The target was the DUF4332 domain-containing protein from Candidatus Woesearchaeota.

Target sequence: MNILKINTLAEAEKAMKEIGVSTEGIEQMKKKAIHKVIKLKGLDIRAANILKQQILSIGGDLACSKKASMLKGNKTDAILMGTLKQYEQLIPKLEKQPYGLQKIKEKLKSILI

Starting binder sequence: GMTRKEVIDKVVELIKNGEEQEAAKMIDKNFSKLTEKDTEFLQILLMYADEGMTEEEARKYLQ

Backbone model:
């Protein structure tokens, strides 16, 4: 058993090709091999709530401070956690969401390029 | 199908059992049966479950 250091889609593809995964299989799986932790600053609290629920439903997560939120601020920082595949699945769930989530959607799209 | 009360009770149970992904899916699937206040309550409870948010705290958060 060997732990691989895979940080890019190209590295994931190479590792999968080396063990004989088909081109079709690589396209289906490579985004599952790349995990990204994304810091979101100044997020609307209502946007954070929506984002938490949506990313959890597909197996990722979001961390947000309970203490900071209970001080009745309308903005919070958050840590979004997931694979590139999960972010790809998240994007359509944000299609019509309010509270600045359209900007988050567009930034997620740029990460997947 | 499930009533509004049954949805809320099931989601709370799932959160208490640490089944956060299933709780989030249940909210999404039953969104039309929930009021805005129901949805906010469940989302807040889910958001801070890992930091020990109680039902009582979540309801006070909304006041």
């Amino acid at each position: 058993m060997n732990i691989l250091k895979i940080n890019t889609l190209a590295e994931a593809e190479k590792a999968m090709k080396e063990i004989g995964v088909s081109t079709e299989g690589i396209e289906q799986m490579k985004k599952k091999a790349i995990h990204k932790v994304i810091k979101l600053k100044g997020l609307d609290i209502r946007a954070a709530n929506i984002l938490k629920q949506q990313i959890l439903s597909i197996g990722g997560d979001l961390a947000c401070s309970k203490k900071a939120s209970m001080l009745k601020g309308n903005k919070t920082d958050a840590i979004l956690m997931g694979t590139l595949k999960q972010y790809e699945q998240l994007i359509p769930k944000l299609e019509k969401q309010p509270y600045g989530l359209q900007k988050i959607k567009e930034k997620l799209k740029s990460i997947l390029i | 199908g499930m009533t509004r009360k049954e949805v809320i009770d099931k989601v709370v149970e799932l959160i208490k059992n640490g089944e956060e992904q299933e709780a989030a899916k249940m909210i999404d699937k039953n969104f039309s049966k929930l009021t805005e206040k129901d949805t906010e309550f469940l989302q807040i409870l889910l958001m801070y479950a890992d930091e020990g948010m109680t039902e009582e705290e979540a309801r006070k958060y909304l006041q």

All structures were modelled, and every effect on binding is a prediction drawn from them, not a measurement.

Binding was first examined for a variant with tryptophan in place of the binder's Tyr61, and the predicted result was parity with the starting design. Both aromatic side chains, in helix 4, rested against target Ser69 and Met70 and hydrogen-bonded to the backbone of Ser69. The larger ring added no contact, and tyrosine stayed.

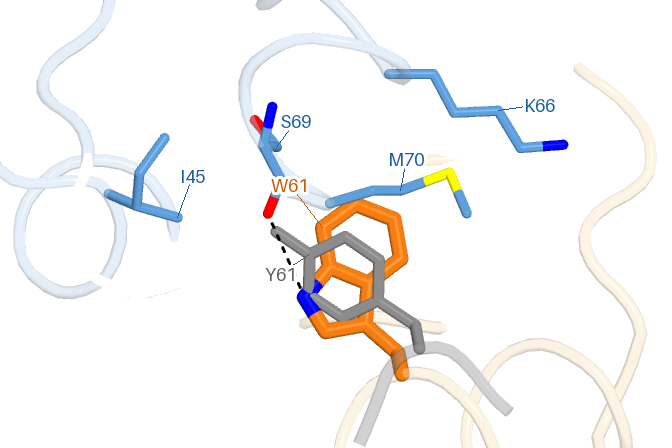
Tryptophan in place of Tyr61 near target Ser69 and Met70, with the old side chain gray, the new one orange and target residues blue. Throughout, dashed lines are the polar contacts of just the one model drawn; the text goes by what most predictions agree on, which may be fewer bonds.

A variant with glutamine in place of Glu20, valine in place of Lys25 and aspartate in place of Met47 was expected to come out far behind the starting design. It could not be placed reliably on the target. Met47, in helix 3, had lain against target Ala48, Asn49, Lys52, Leu62 and Cys64. Burying a charge there may have been costly, although the two helix 2 replacements could not be excluded as causes.

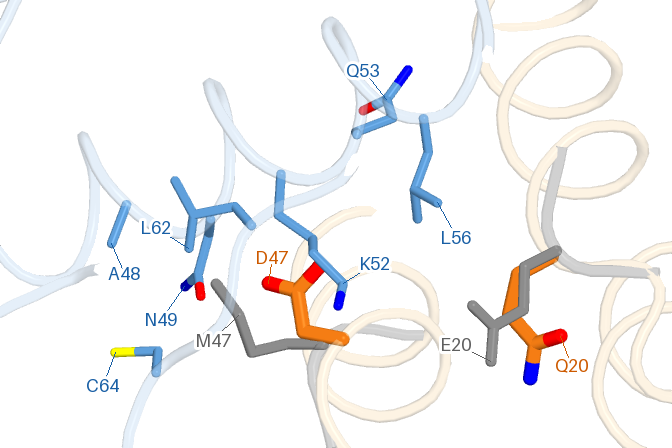
Aspartate in place of Met47 and glutamine in place of Glu20, laid onto the earlier pose, with target Asn49, Lys52, Leu56 and Leu62.

Consider next histidine in place of Ile44, asparagine in place of Met47 and phenylalanine in place of Tyr48, which together greatly improved predicted binding. In helix 3, His44 settled against target Asn49, which isoleucine had only grazed. Asn47 traded methionine's broad contact for a hydrogen bond to the same residue, while still touching target Lys52. Phe48 lacked tyrosine's hydrogen bond to target Ser69 but added contact with Cys64. Polar partners may have suited the amide of Asn49, though no replacement could be credited alone. This became the best design so far, even though the binder's Tyr61 had lost its packing against the target.

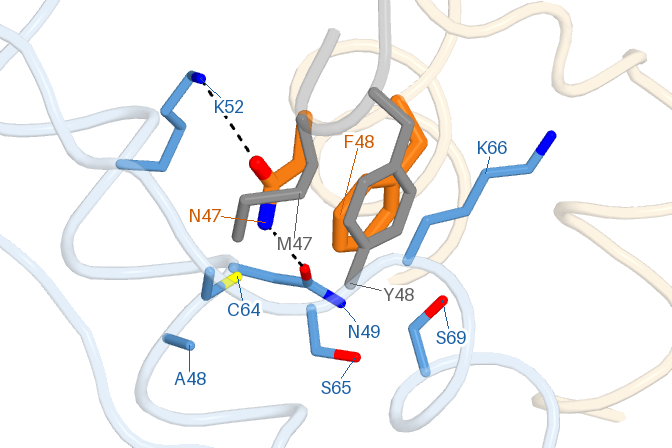
Asparagine in place of Met47 and phenylalanine in place of Tyr48, with target Asn49, Lys52, Cys64 and Ser69.

With valine in place of Gln21, the modelled grip on the target was no tighter or looser than before. Glutamine, in helix 2, had leaned on target Ser57, whereas the shorter valine only brushed Leu56. That contact apparently mattered little, and Gln21 remained.

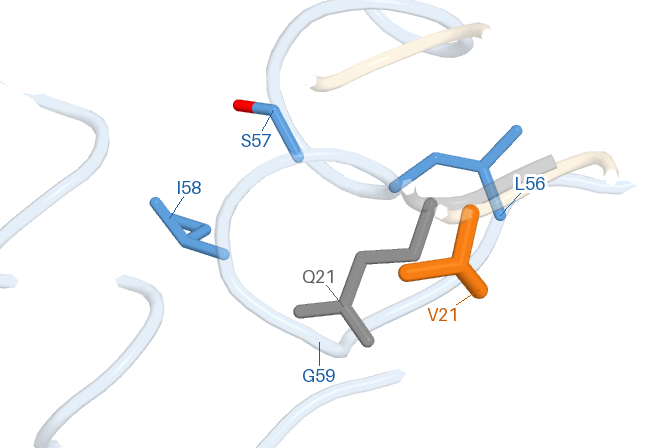
Valine in place of Gln21, with target Leu56 and Ser57.

For isoleucine in place of Glu20, phenylalanine in place of Gln21, isoleucine in place of Gln43 and glutamine in place of Phe48, the computed result was a large loss relative to the best design so far. No dependable pose emerged. The replacements removed both the amide through which Gln43 bonded to target Gln53 and the ring that covered target Cys64 through Lys66 and Ser69. Either loss might have mattered, as might the greasier helix 2.

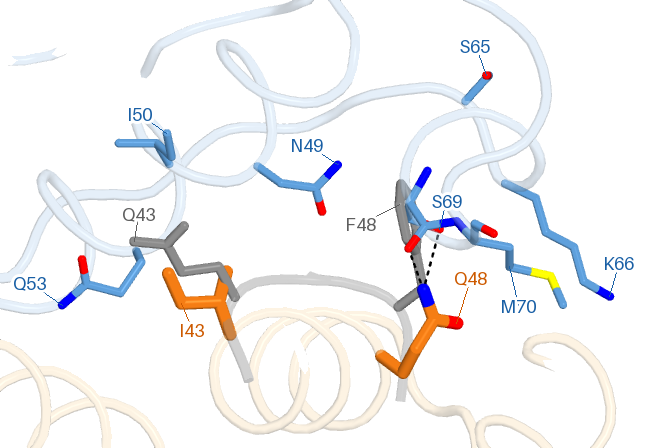
Glutamine in place of Phe48 and isoleucine in place of Gln43, with target Asn49, Gln53, Lys66 and Ser69.

Alanine in place of His44 was predicted to fall far behind the best design so far. Its methyl group scarcely reached target Asn49, and the binder's Gln43 lost its hydrogen bond to target Gln53. New bonds from Asn47 and Tyr61 to the target did not compensate. This single replacement suggested that histidine's reach helped to seat helix 3.

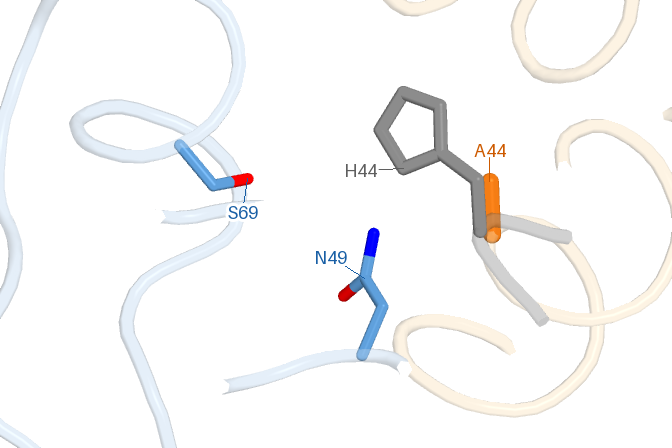
Alanine in place of His44, with target Asn49 and Ser69.

Arginine in place of Met53 tended to worsen binding in the predictions. This loop residue exchanged packing against target Lys66 for a hydrogen bond to Ser69, while the binder's Gln21, Asp28 and Phe48 each lost a contact. The new bond seemingly did not repay those losses, so methionine was kept.

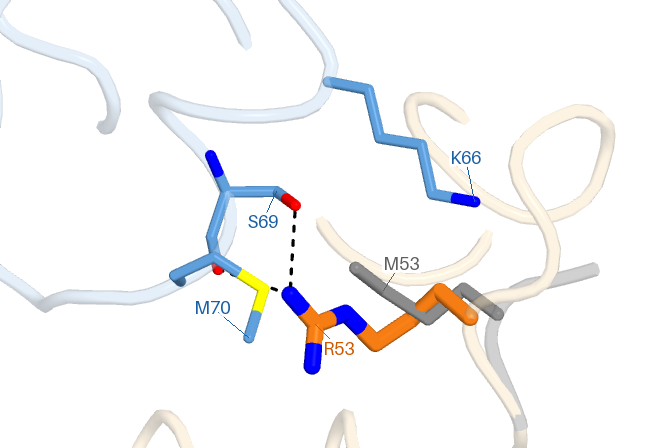
Arginine in place of Met53, with target Lys66 and Ser69.

Tryptophan in place of Tyr61, now combined with the altered helix 3, gave a tighter predicted grip than the best design so far, and was carried forward. Tyrosine no longer had a stable contact, whereas tryptophan reached target Ile45 and Arg46. A broad ring can lie against both a branched hydrocarbon and the long side chain of arginine. A replacement that had earlier been neutral thus appeared to depend on its surroundings.

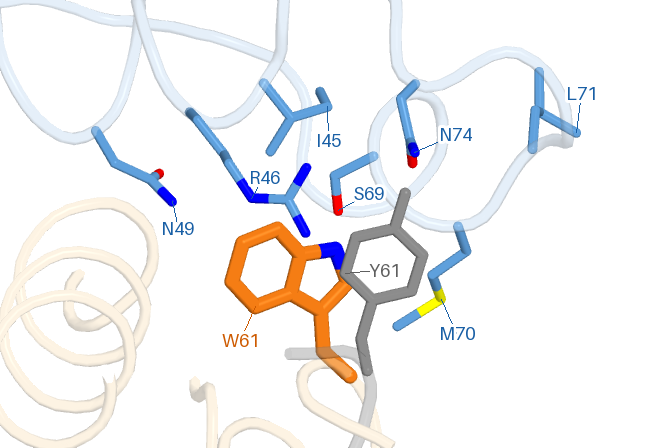
Tryptophan in place of Tyr61, with target Ile45, Arg46 and Leu71.

Binding was then examined with aspartate in place of Met53, and the prediction was a loss relative to the best design so far. Aspartate formed a salt bridge with target Lys66, where methionine had simply packed, but the binder's Glu57 lost its own bridge to that lysine. One ion pair had apparently only displaced another, at the cost of a nonpolar contact.

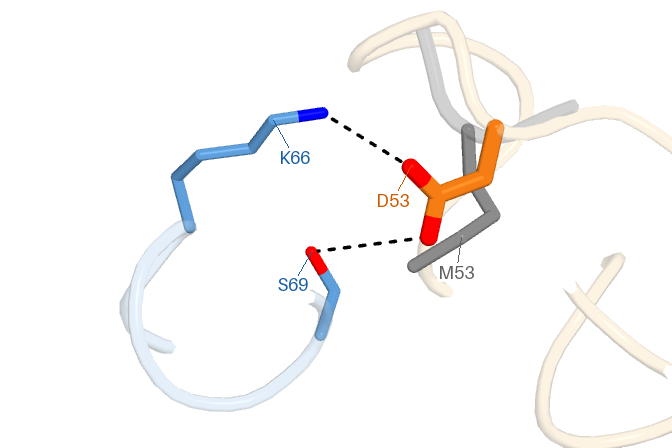
Aspartate in place of Met53, with target Lys66 and Ser69.

A variant with valine in place of Lys25, glutamate in place of Lys29, lysine in place of Phe31 and alanine in place of Glu51 was expected to come out ahead, and it became the best design so far. In helix 2, Val25 kept the contact with target Ser57, while Glu29 and Lys31 had no lasting target partner. In helix 3, Ala51 still touched target Lys66, now bonding to it through the binder's own backbone. Asp28 gained a hydrogen bond to target Gln53, and His44 gained one to the backbone of target Ser69. Better seating of both helices was a plausible explanation, but the individual contributions were unresolved.

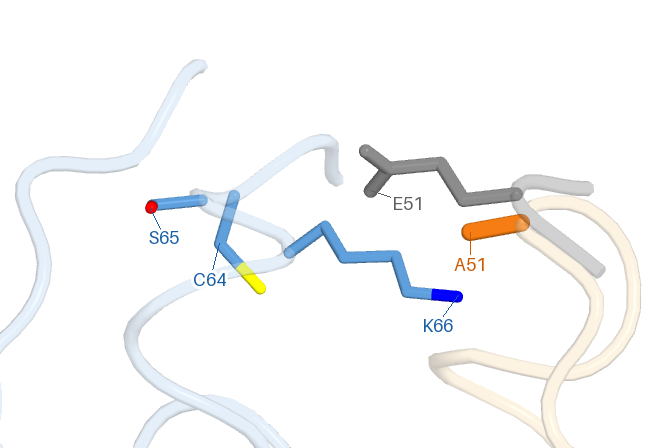
Alanine in place of Glu51, with target Cys64, Ser65 and Lys66.

Consider glutamine in place of Ile27, glutamate in place of Gln43, isoleucine in place of Asn47 and tyrosine in place of Phe48, a combination that greatly worsened predicted binding. Its position on the target was uncertain. Ile27 and Gln43 had both met target Gln53, and isoleucine could not reproduce the hydrogen bond from Asn47 to target Asn49. Disturbing both target amides may have been responsible, though no single replacement could be blamed.

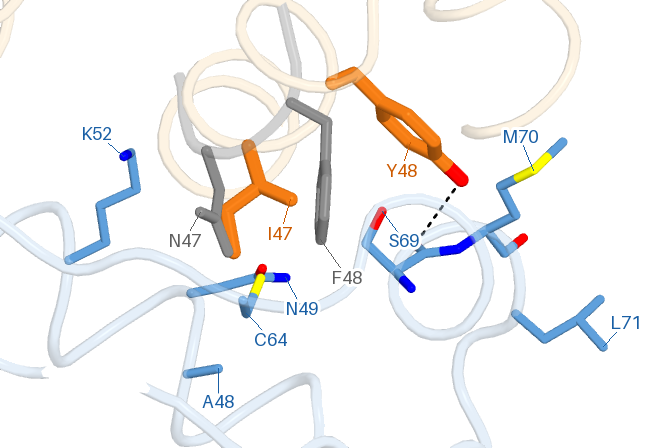
Isoleucine in place of Asn47 and tyrosine in place of Phe48, with target Asn49, Lys52, Cys64 and Ser69.

With threonine in place of Ala24, the modelled grip was far looser than before. Both residues sat against target Gln53, Leu56 and Ser57, but the backbone hydrogen bond from Ala24 to Gln53 disappeared. The binder's Gln21 and Val25 also left target Ser57, and Asp28 lost its bond to target Gln54. The branched side chain probably wedged helix 2 away from the target helix.

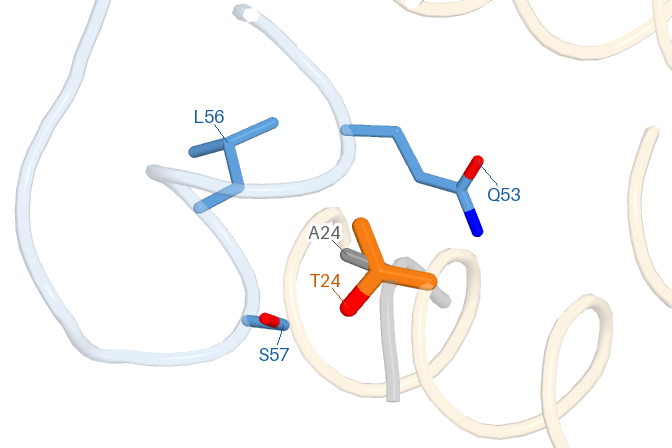
Threonine in place of Ala24, with target Gln53, Leu56 and Ser57.

For methionine in place of Gln21, glutamine in place of His44 and glutamine in place of Phe48, the predicted result was a large loss against the best design so far. No convincing complex was found. His44 had bridged target Asn49 and Ser69, and Phe48 had covered target Ile45, Cys64, Lys66 and Ser69. Flexible amides may have been poor substitutes for these rings, although the replacements were not separated.

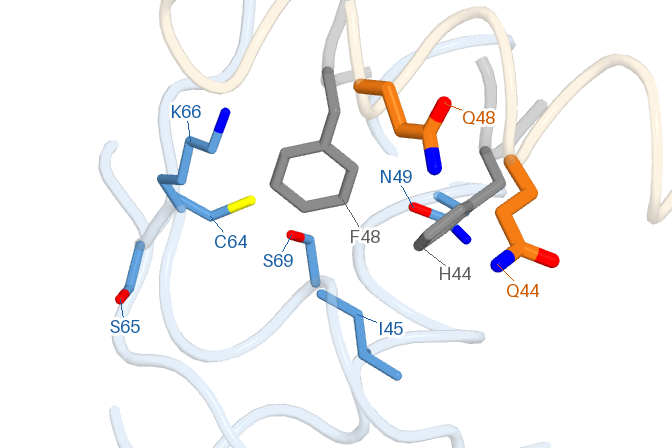
Glutamine in place of both Phe48 and His44, laid onto the earlier pose, with target Ile45, Asn49, Cys64 and Ser69.

Methionine in place of Lys31 was expected to come out level with the best design so far. Lysine had made no persistent contact, and methionine only skimmed target Gln53 and Gln54. The position seemed peripheral, and lysine stayed.

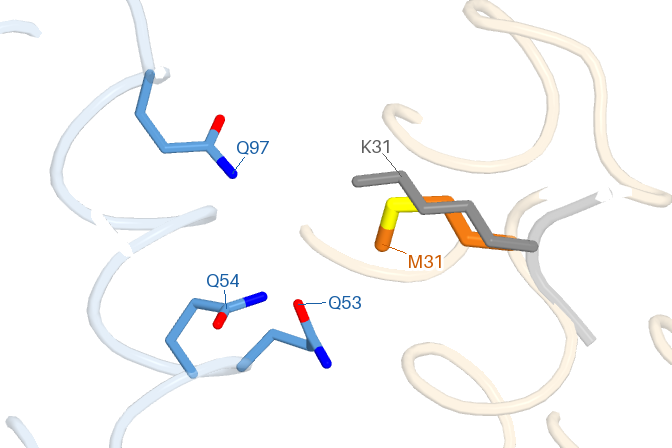
Methionine in place of Lys31, with target Gln53 and Gln54.

Tyrosine in place of Met53 tended to weaken computed binding. Methionine by now only grazed target Ser69, whereas the ring lay against Met70, and the binder's Gln21 lost contact with target Ser57. These changes did not clearly explain the decline, and Met53 was again retained.

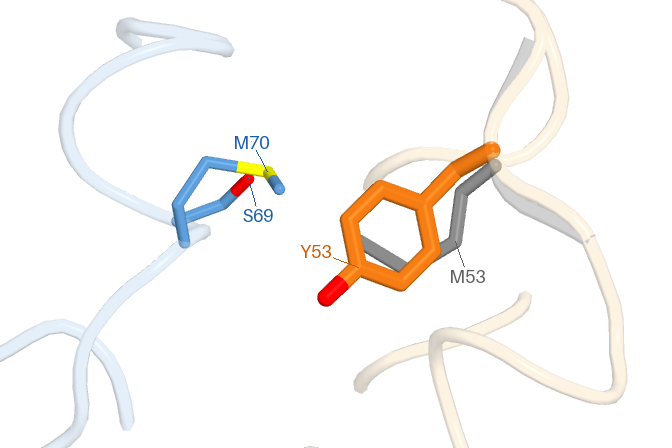
Tyrosine in place of Met53, with target Ser69 and Met70.

The variant with asparagine in place of Val25 had a looser predicted grip than the best design so far. Both side chains touched target Ser57, so the contacts offered no explanation. Asparagine's low helix propensity, or the cost of stripping water from its amide, may have contributed.

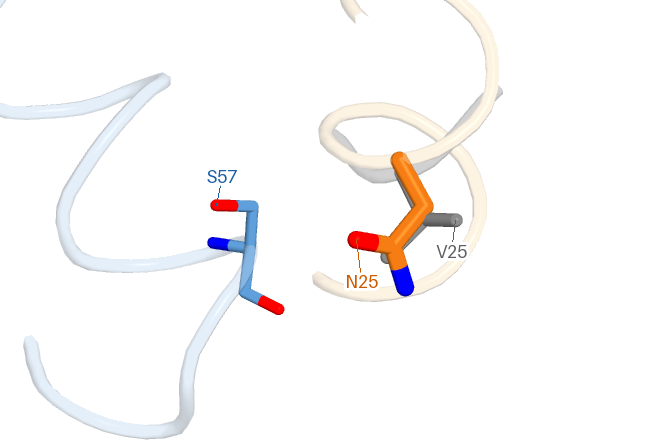
Asparagine in place of Val25, with target Ser57.

Binding was examined with phenylalanine in place of Trp61, and the predicted result was parity with the best design so far. Both rings lay against target Leu71 and Lys72, with phenylalanine touching Ile45 instead of Arg46. Either seemed adequate for this patch, and tryptophan remained.

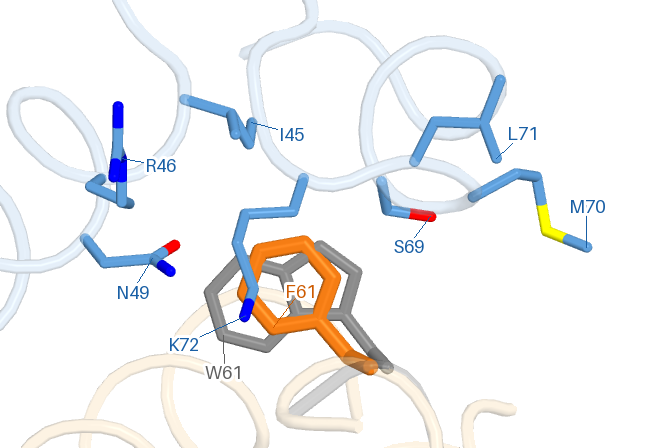
Phenylalanine in place of Trp61, with target Ile45, Arg46, Leu71 and Lys72.

The best design overall therefore carried Val25, Glu29, Lys31, His44, Asn47, Phe48, Ala51 and Trp61. It was predicted to bind far better than the starting design, through a confidently modelled interface.

Final binder sequence: GMTRKEVIDKVVELIKNGEEQEAAVMIDENKSKLTEKDTEFLQHLLNFADAGMTEEEARKWLQ

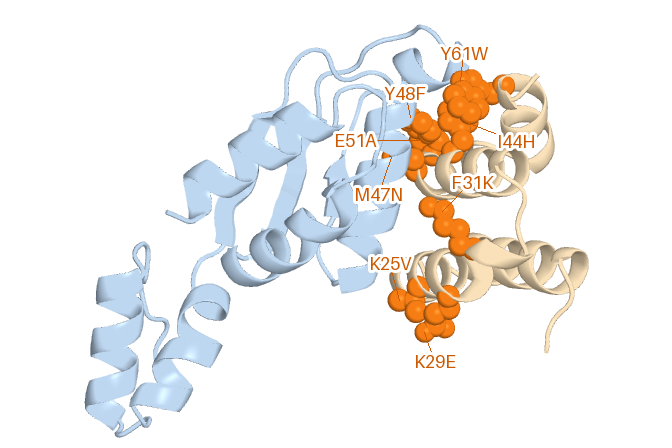
The whole final complex, with the target pale blue, the binder pale orange and side chains that differ from the start as orange spheres.

The predictions favored a close fit of binder helix 2 against target Gln53, Leu56 and Ser57, with a very small side chain at position 24 and valine rather than asparagine at 25. Beside these, Asp28 hydrogen-bonded to target Gln53 and Gln54 and formed a salt bridge with Lys93. In helix 3, they favored polar partners for the target's amides: Gln43 for Gln53, and His44 and Asn47 for Asn49. Phe48 supplied an aromatic face for target Ile45, Cys64, Lys66 and Ser69. Of these helix 3 residues, only His44 was tested alone. In helix 4, position 61 suited tryptophan or phenylalanine against target Leu71 and Lys72, while binder positions 21 and 31 tolerated some change.

The predictions disfavored added bulk at binder position 24, truncation at 44, and arginine, aspartate or tyrosine at 53, even though each of those three made a new contact. Every combination that removed the aromatic ring at 48, or put aspartate or isoleucine at 47, also fared far worse, although the cause could not be assigned to those positions alone.